# Fitting a minibinder to an archaeal ArsR family regulator

The site on this ArsR family transcriptional regulator, from Candidatus Bathyarchaeota archaeon, posed a problem of mixed chemistry. Its helices presented aliphatic and aromatic side chains alongside charged ones, and an 85-residue minibinder had to accommodate both. All structures and binding changes below came from a computational model that assessed predicted interfaces; none was measured.

Target sequence: MSETLYPYIVFLPAKRKQKVLRAIFGSKVPIDILKFSIDQGISEKIYQKNLIESLSYSNKTVISHLKTMTDLGILKENMEKIESDSRIVWMKYYVLSDLGKWFALLLAKENALSRDEKAEIVRSVFRSYVKWVKELSEKLHVNKEILRDIFLKEMK

Starting binder sequence: SKRRLRVLKRVLRRAEKVVVKTMRDNPHGLTKEEVEENIREAREIFSVYFKLADEYNKEDDPSGQSFVAQLSVNFALGVVAKYEQ

Backbone model:
């Protein structure tokens, strides 16, 4: 059932995708964070300070959802040291994971991502899926060559 | 971790609600009994997702937990896309 559903996801209108994702995340805030990332560039660092300044939510709300998105593996949390005017400032930032980039692709308007960015996201999602299937096959002692043959047949 | 598992299970429950509501709201000529059987099958799929979430947590495998979140969200999106046409 689920495998036959994946192609239909691509054709779902952006507004419908947003509504479904909002229902699943329980808030509009993760959607707005993903849109912020799309607008600046999906591979760019998402500085916590810039996000808080850009969104119309309280600092606590934004920080709470950043933690939730990191827990889900949508974001990866980082810190960097910045020296400015004889001062050292530690800035917290995030980057989209491969999963985060997939959700960004689902939400992006047609022209928001380049053709190369879309292709790389699709390849990255596929790589993650293959890794997961490979790990499962090792645990269940399924012959990986059989799995490879299935993938090749389905891709034809 | 306990926090990561709670967050994941919340996502799973919400995705399951989306799937169930979508199937009930869009019977497409099926009888009520047939719709409820499809819903039972969907709930069984989510039961597997909940078990995987627990197992990946025991193994301290956050990548596996993130993949379960991906599967659940994509399943819900796919059901919406197919059933609401």
């Amino acid at each position: 059932m689920s495998e036959t559903l994946y192609p239909y996801i691509v054709f779902l209108p952006a507004k419908r995708k947003q509504k479904v994702l909002r229902a699943i995340f329980g808030s509009k805030v993760p959607i707005d964070i993903l849109k912020f990332s799309i607008d600046q560039g999906i591979s760019e660092k998402i500085y916590q300070k810039n996000l808080i300044e850009s969104l119309s939510y309280s600092n606590k709300t934004v920080i709470s959802h950043l933690k939730t998105m990191t827990d889900l593996g949508i974001l990866k949390e980082n810190m960097e040291k910045i020296e400015s005017d004889s001062r050292i400032v530690w800035m917290k930032y995030y980057v989209l994971s491969d999963l985060g980039k997939w959700f960004a692709l689902l939400l992006a308007k047609e022209n928001a991502l380049s053709r190369d960015e879309k292709a790389e996201i699709v390849r990255s999602v596929f790589r993650s899926y293959v890794k997961w299937v490979k790990e499962l096959s090792e645990k269940l002692h399924v012959n990986k060559e059989i799995l490879r043959d299935i993938f090749l047949k389905e891709m034809k | 971790s306990k926090r990561r598992l709670r967050v994941l299970k919340r996502v799973l429950r919400r995705a399951e609600k989306v799937v169930v509501k979508t199937m009930r709201d869009n019977p497409h000529g099926l009888t009520k009994e047939e719709v409820e059987e499809n819903i039972r099958e969907a709930r069984e799929i989510f039961s597997v997702y909940f078990k995987l979430a627990d197992e990946y947590n025991k193994e301290d495998d956050p990548s596996g937990q993130s993949f379960v979140a991906q599967l659940s969200v994509n399943f819900a999106l796919g059901v919406v896309a197919k059933y609401e046409q």

Residues belong to the binder unless identified as the target's. Each mutant was compared with the parent sequence, the best design up to that point.

## 1. F67M+N74M+E84Y

F67 lay against target Y129 and W132, N74 hydrogen-bonded to target W102, and E84 formed a salt bridge with target R16. Predicted affinity turned out about the same, and the parent sequence was kept. M67 still met target W132, while M74 and Y84 traded polar bonds for packing, perhaps an even exchange.

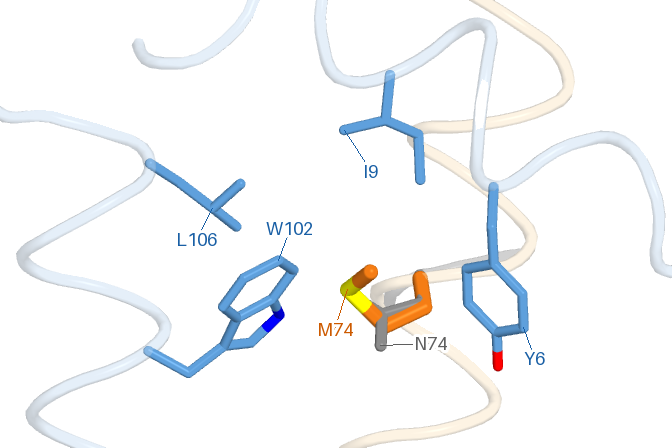
N74M beside target Y6, I9, W102 and L106, with the old side chain gray, the new one orange and target residues blue. Here and below, any dashes link polar atoms that lie close in one sampled model; only those that persist from model to model count as bonds in the text.

## 2. V73R+L77F+K82H

In helix 3, V73 touched target I24 and F103, L77 met target I9, K17 and V20, and K82 met target L5. Modelled binding was far lower. No reliable pose emerged, but a charge at 73 or a ring at 77 may have fitted these largely nonpolar surroundings poorly.

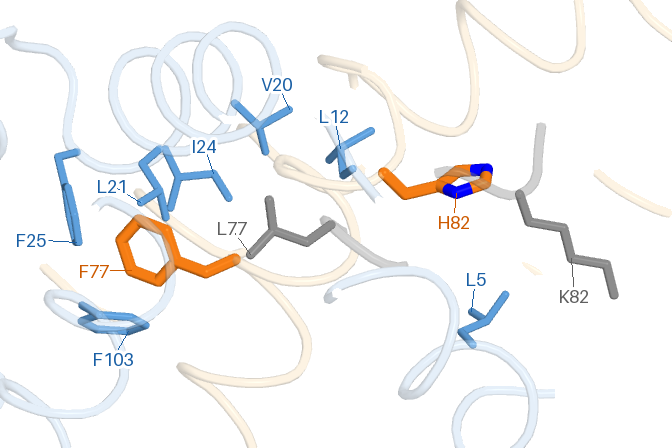
L77F and K82H overlaid on the parent pose, near target L5, V20, L21 and I24.

## 3. R3N+F75N+L77W

R3 formed a salt bridge with target D71, F75 touched target L5, and L77 sat against target I9 and V20. The predicted binding outlook was strongly negative. The binder could not be placed with confidence; crowding at 77 was plausible, as was the cost of removing R3's charge.

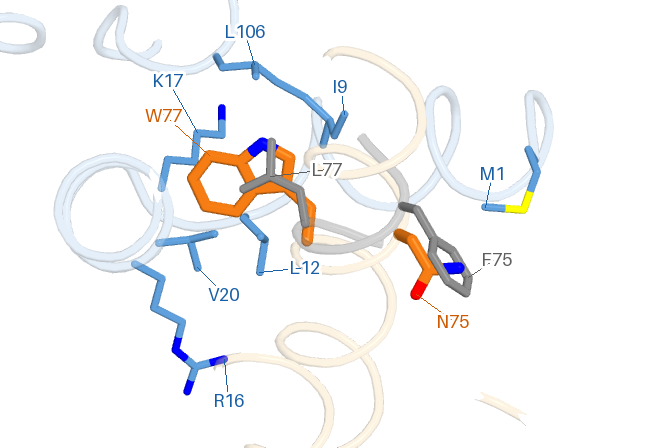
L77W and F75N with target I9, L12, K17 and V20.

## 4. H28D+A69F+G78Y

Loop residue H28 had no stable target contact, while in helix 3, A69 grazed target L72 and G78 grazed target L5 and I9. The model placed this mutant above the parent sequence, and all three mutations were carried forward. F69 nestled among target F25, L72, I74, L99 and F103, and Y78 met target L5. Filling that hydrophobic pocket probably drove the gain, although A69F was never tested alone.

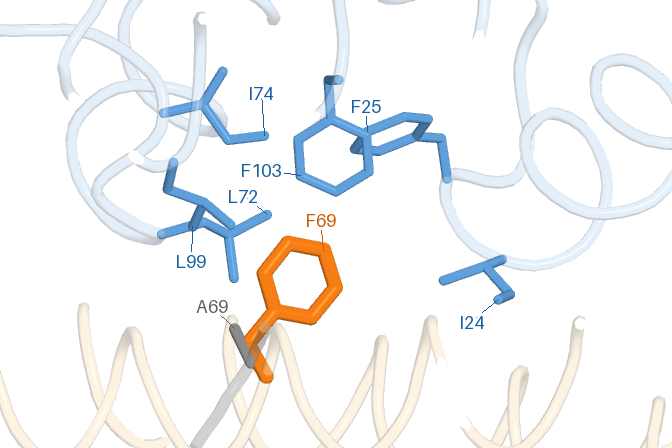
A69F among target F25, L72, I74, L99 and F103.

## 5. A15Y+F69V+A76W

A15 in helix 1 touched target I24, F69 occupied the pocket, and A76 brushed target V20 and I24. The model reported severely impaired binding. Without a dependable pose, the cause was uncertain, but large rings may not have fitted where the alanines had sat.

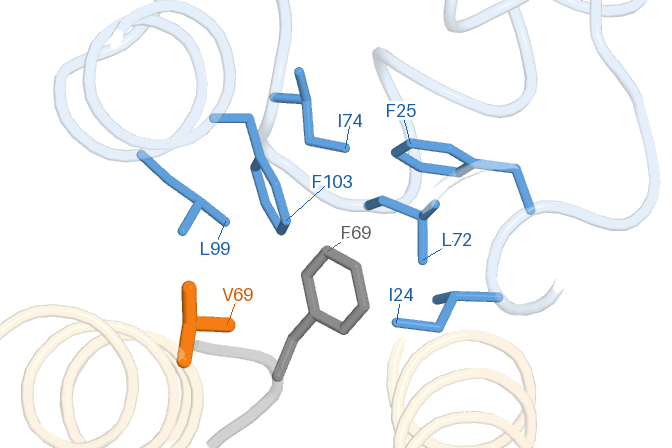
F69V with target F25, L72, L99 and F103.

## 6. S66E+F69V+Y78G

S66 hydrogen-bonded to the backbone of target L72, F69 filled the adjacent pocket, and Y78 touched target L5. Predicted affinity turned out lower. V69 reached only target L99 and F103, E66 lost the hydrogen bond, and G78 made little contact. An underfilled pocket likely contributed.

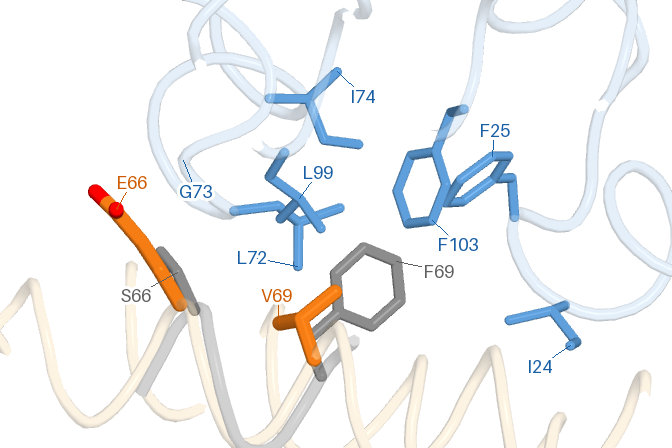
F69V and S66E near target L72, G73, L99 and F103.

## 7. R10E+A15Y+F67Y

R10 grazed target T68, A15 touched target I24, and F67 lay against target Y129 and W132. Computed binding was far lower, with no trustworthy pose. This second failure involving A15Y suggested limited room there, though the charge reversal or Y67's hydroxyl could also have mattered.

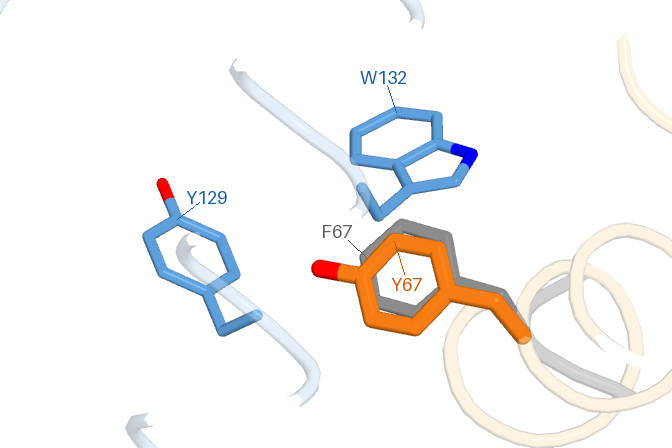
F67Y beside target Y129 and W132.

## 8. D61N+Q70F+Y83F

Loop residue D61 sat near the like charge of target E135, Q70 touched target L99 and W102, and Y83 had no lasting contact. The predicted outlook was positive, and this mutant became the parent sequence. N61 hydrogen-bonded to target E135, F70 additionally reached target V125 and W132, and S63 gained hydrogen bonds to that tryptophan. Relieved repulsion and broader hydrophobic packing could both have helped; F83 remained unengaged.

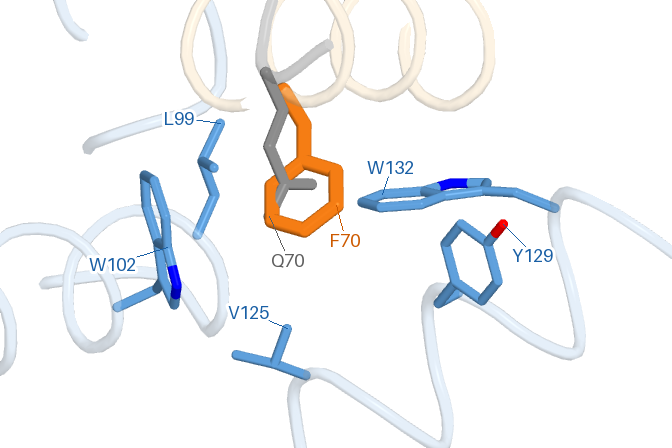
Q70F among target L99, W102, V125 and W132.

## 9. P27G+T31S+N57D

Loop residues P27 and T31, and N57 in helix 2, made no persistent target contact. The model ranked the mutant far below the parent sequence and found no reliable pose. The contacts did not explain this.

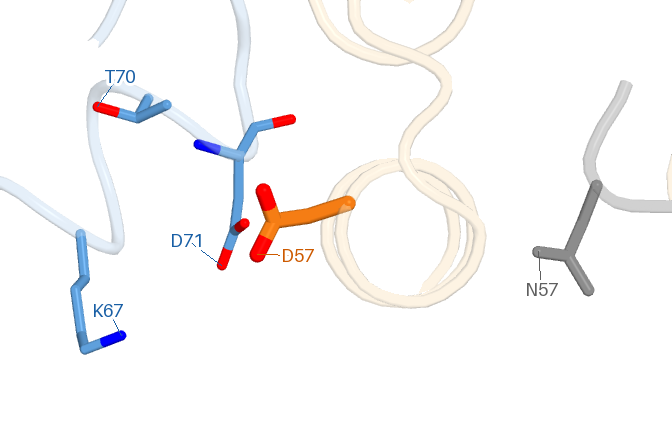
N57D overlaid on the parent pose, with target K67, T70 and D71.

## 10. Y56F+F70L+Q85W

Y56 brushed target L136, F70 spanned target L99, W102, V125 and W132, and terminal Q85 had no steady partner. The model reported impaired binding. L70 lost target V125 and W132, and S63's hydrogen bonds disappeared. New packing by W85 on target F11, L12 and P13 apparently could not compensate.

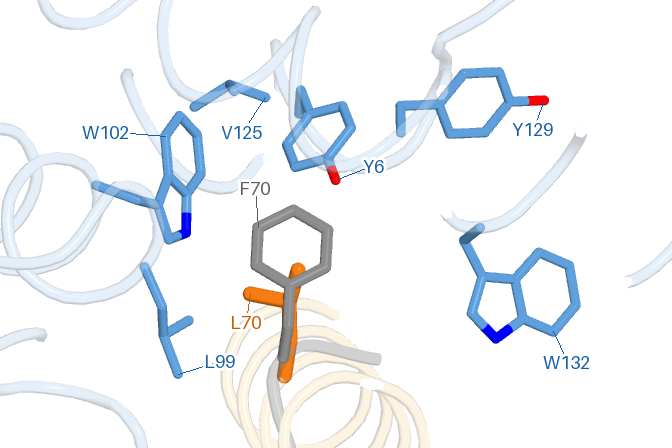
F70L with target L99, W102, V125 and W132.

## 11. V7I+A15L+F67S

V7 touched target D71 and L72, A15 met target I24, and F67 met target Y129 and W132. Predicted affinity turned out far lower. I7 and L15 kept those partners, but S67 only grazed target W132, and R14 lost its packing on target I24, F25 and G26. Removing the ring probably hurt, and the bulkier L15 may have displaced R14.

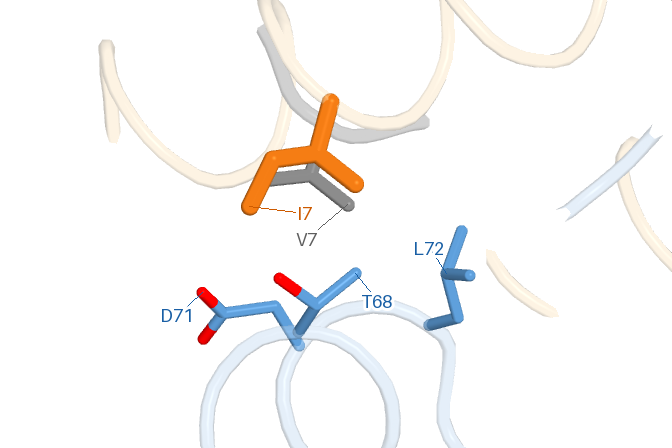
V7I beside target T68, D71 and L72.

## 12. F67E+L71P+Q85E

F67 rested on target Y129 and W132, whereas L71 and Q85 had no stable contacts. Modelled binding was much weaker. The pose shifted, E67 scarcely reached target W132, and N61 and S63 lost their hydrogen bonds. A carboxylate likely suited the aromatic surface poorly, and proline may have distorted helix 3.

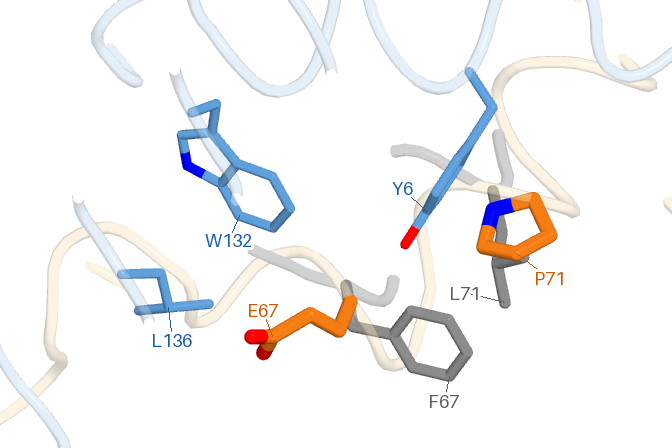
F67E and L71P near target Y6, W132 and L136, with the old binder overlaid on the new pose.

## 13. Y56F+E59D+F69L

Y56 brushed target L136, E59 formed a salt bridge with target K139, and F69 filled its pocket. The computed outlook was strongly negative, and no convincing pose emerged. Shortening the acid and shrinking the pocket residue may both have counted.

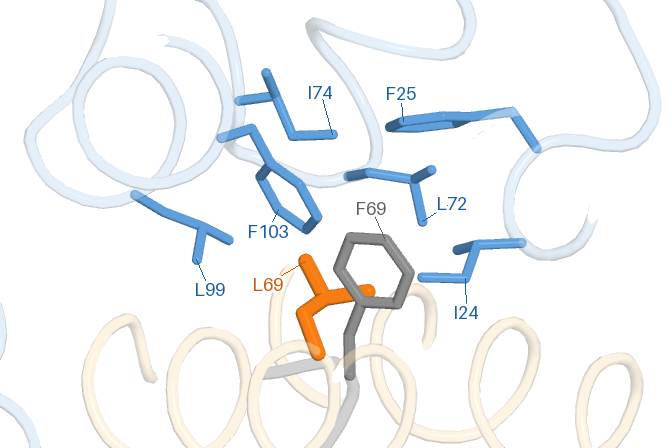
F69L among target F25, L72, I74, L99 and F103.

## 14. S66L+V73F+A81E

S66 bonded to the backbone of target L72, V73 touched target I24, W102 and F103, and A81 met target L12. The model placed this mutant below the parent sequence. Yet F73 added target V20, L21 and L106, and E81 formed a salt bridge with target R16. Losing the S66 hydrogen bond, or strain around F73, may have outweighed these additions.

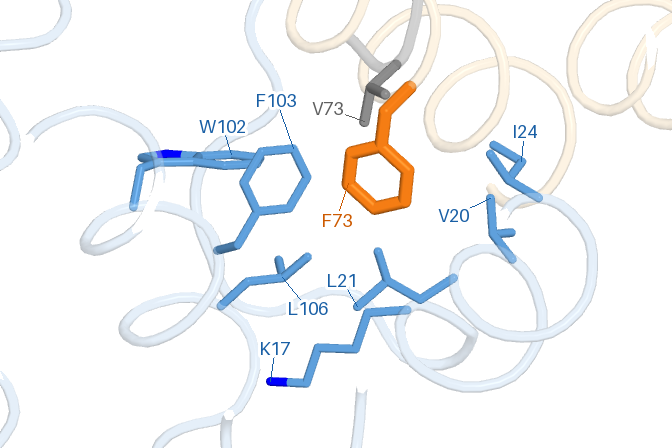
V73F with target V20, L21, I24, W102, F103 and L106.

## 15. R4K+R14F+E55Y

R4 and R14 hydrogen-bonded to the backbones of target D71 and F25, respectively, and E55 paired with target K139. The model reported greatly impaired binding. K4 and F14 still packed against the target, but all three polar links vanished, as did the contacts of S63 and F70 with target W132. Packing alone seemed a poor substitute for those bonds.

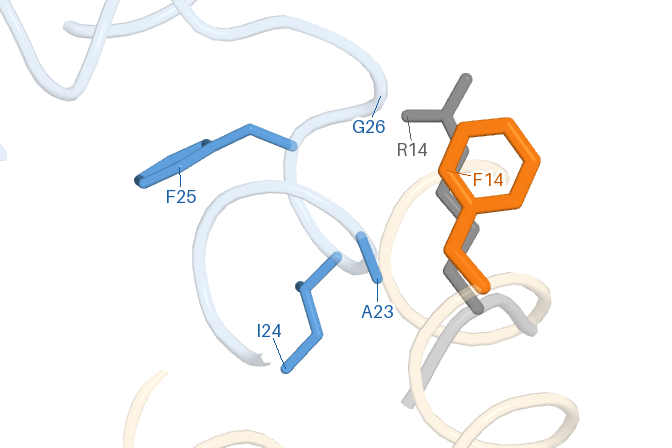
R14F beside target A23, I24, F25 and G26.

## 16. F69L+F70Q+Y78G

F69 and F70 covered hydrophobic patches sharing target L99, while Y78 now only grazed target I9. Predicted affinity turned out lower. L69 lost target F25, Q70 lost target V125 and W132, and S63's hydrogen bonds disappeared again. Both rings appeared to offer a reach that their replacements lacked.

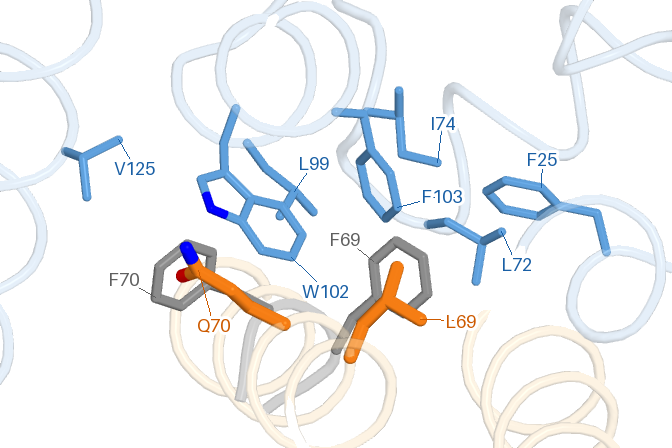
F69L and F70Q with target F25, L99, W102, F103 and V125.

## 17. E55H+N74R+L77P

E55 paired with target K139, N74 touched target I9 and W102, and L77 met target I9, K17 and V20. Computed binding was far lower. The binder shifted, leaving R74 and P77 near target Y8 and breaking both salt bridges to target K139. Proline within helix 3 was a likely contributor.

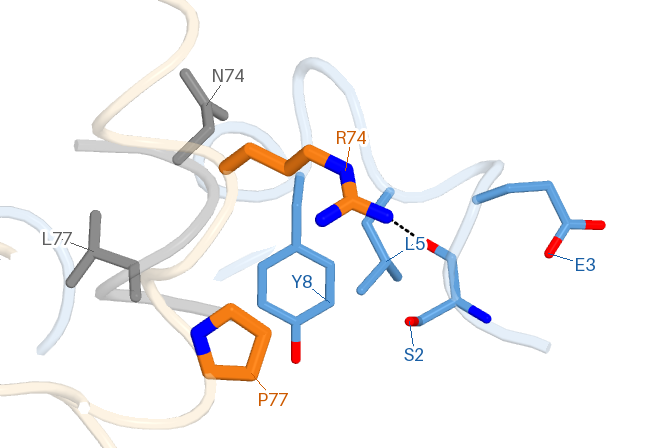
L77P and N74R near target S2, E3, L5 and Y8, with the old binder overlaid on the new pose.

## The resulting design

The best design was mutant 8, carrying H28D+D61N+A69F+Q70F+G78Y+Y83F. It was predicted to bind far better than the start, with a confidently modelled interface.

Final sequence: SKRRLRVLKRVLRRAEKVVVKTMRDNPDGLTKEEVEENIREAREIFSVYFKLADEYNKEDNPSGQSFVFFLSVNFALYVVAKFEQ

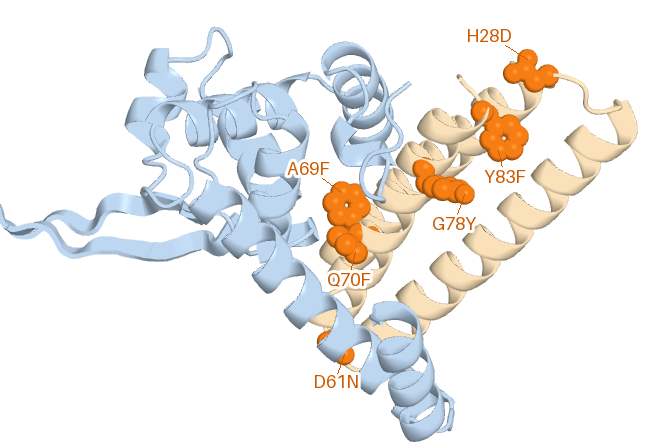
The final complex, with the target pale blue, the binder pale orange and side chains that differ from the start as orange spheres.

## What the predictions favored

Because mutations came in groups, preferences at single positions remained inferences. The predictions favored a hydrophobic face on helix 3, with F69 in the pocket around target F25, L72 and F103, and F70 reaching target V125 and W132. Position 67 suited a sizeable nonpolar residue, phenylalanine or possibly methionine, while 73 and 77 did best as valine and leucine.

Around that core, the model favored polar anchors: R4, R14 and S66 bonding to the target backbone, neutral N61 beside target E135, S63 at target W132, and E55 and E59 facing target K139. It disfavored mutants with smaller residues at 69 or 70, extra bulk at 15, 73 or 77, serine or glutamate at 67, or proline in helix 3, even when they gained contacts elsewhere.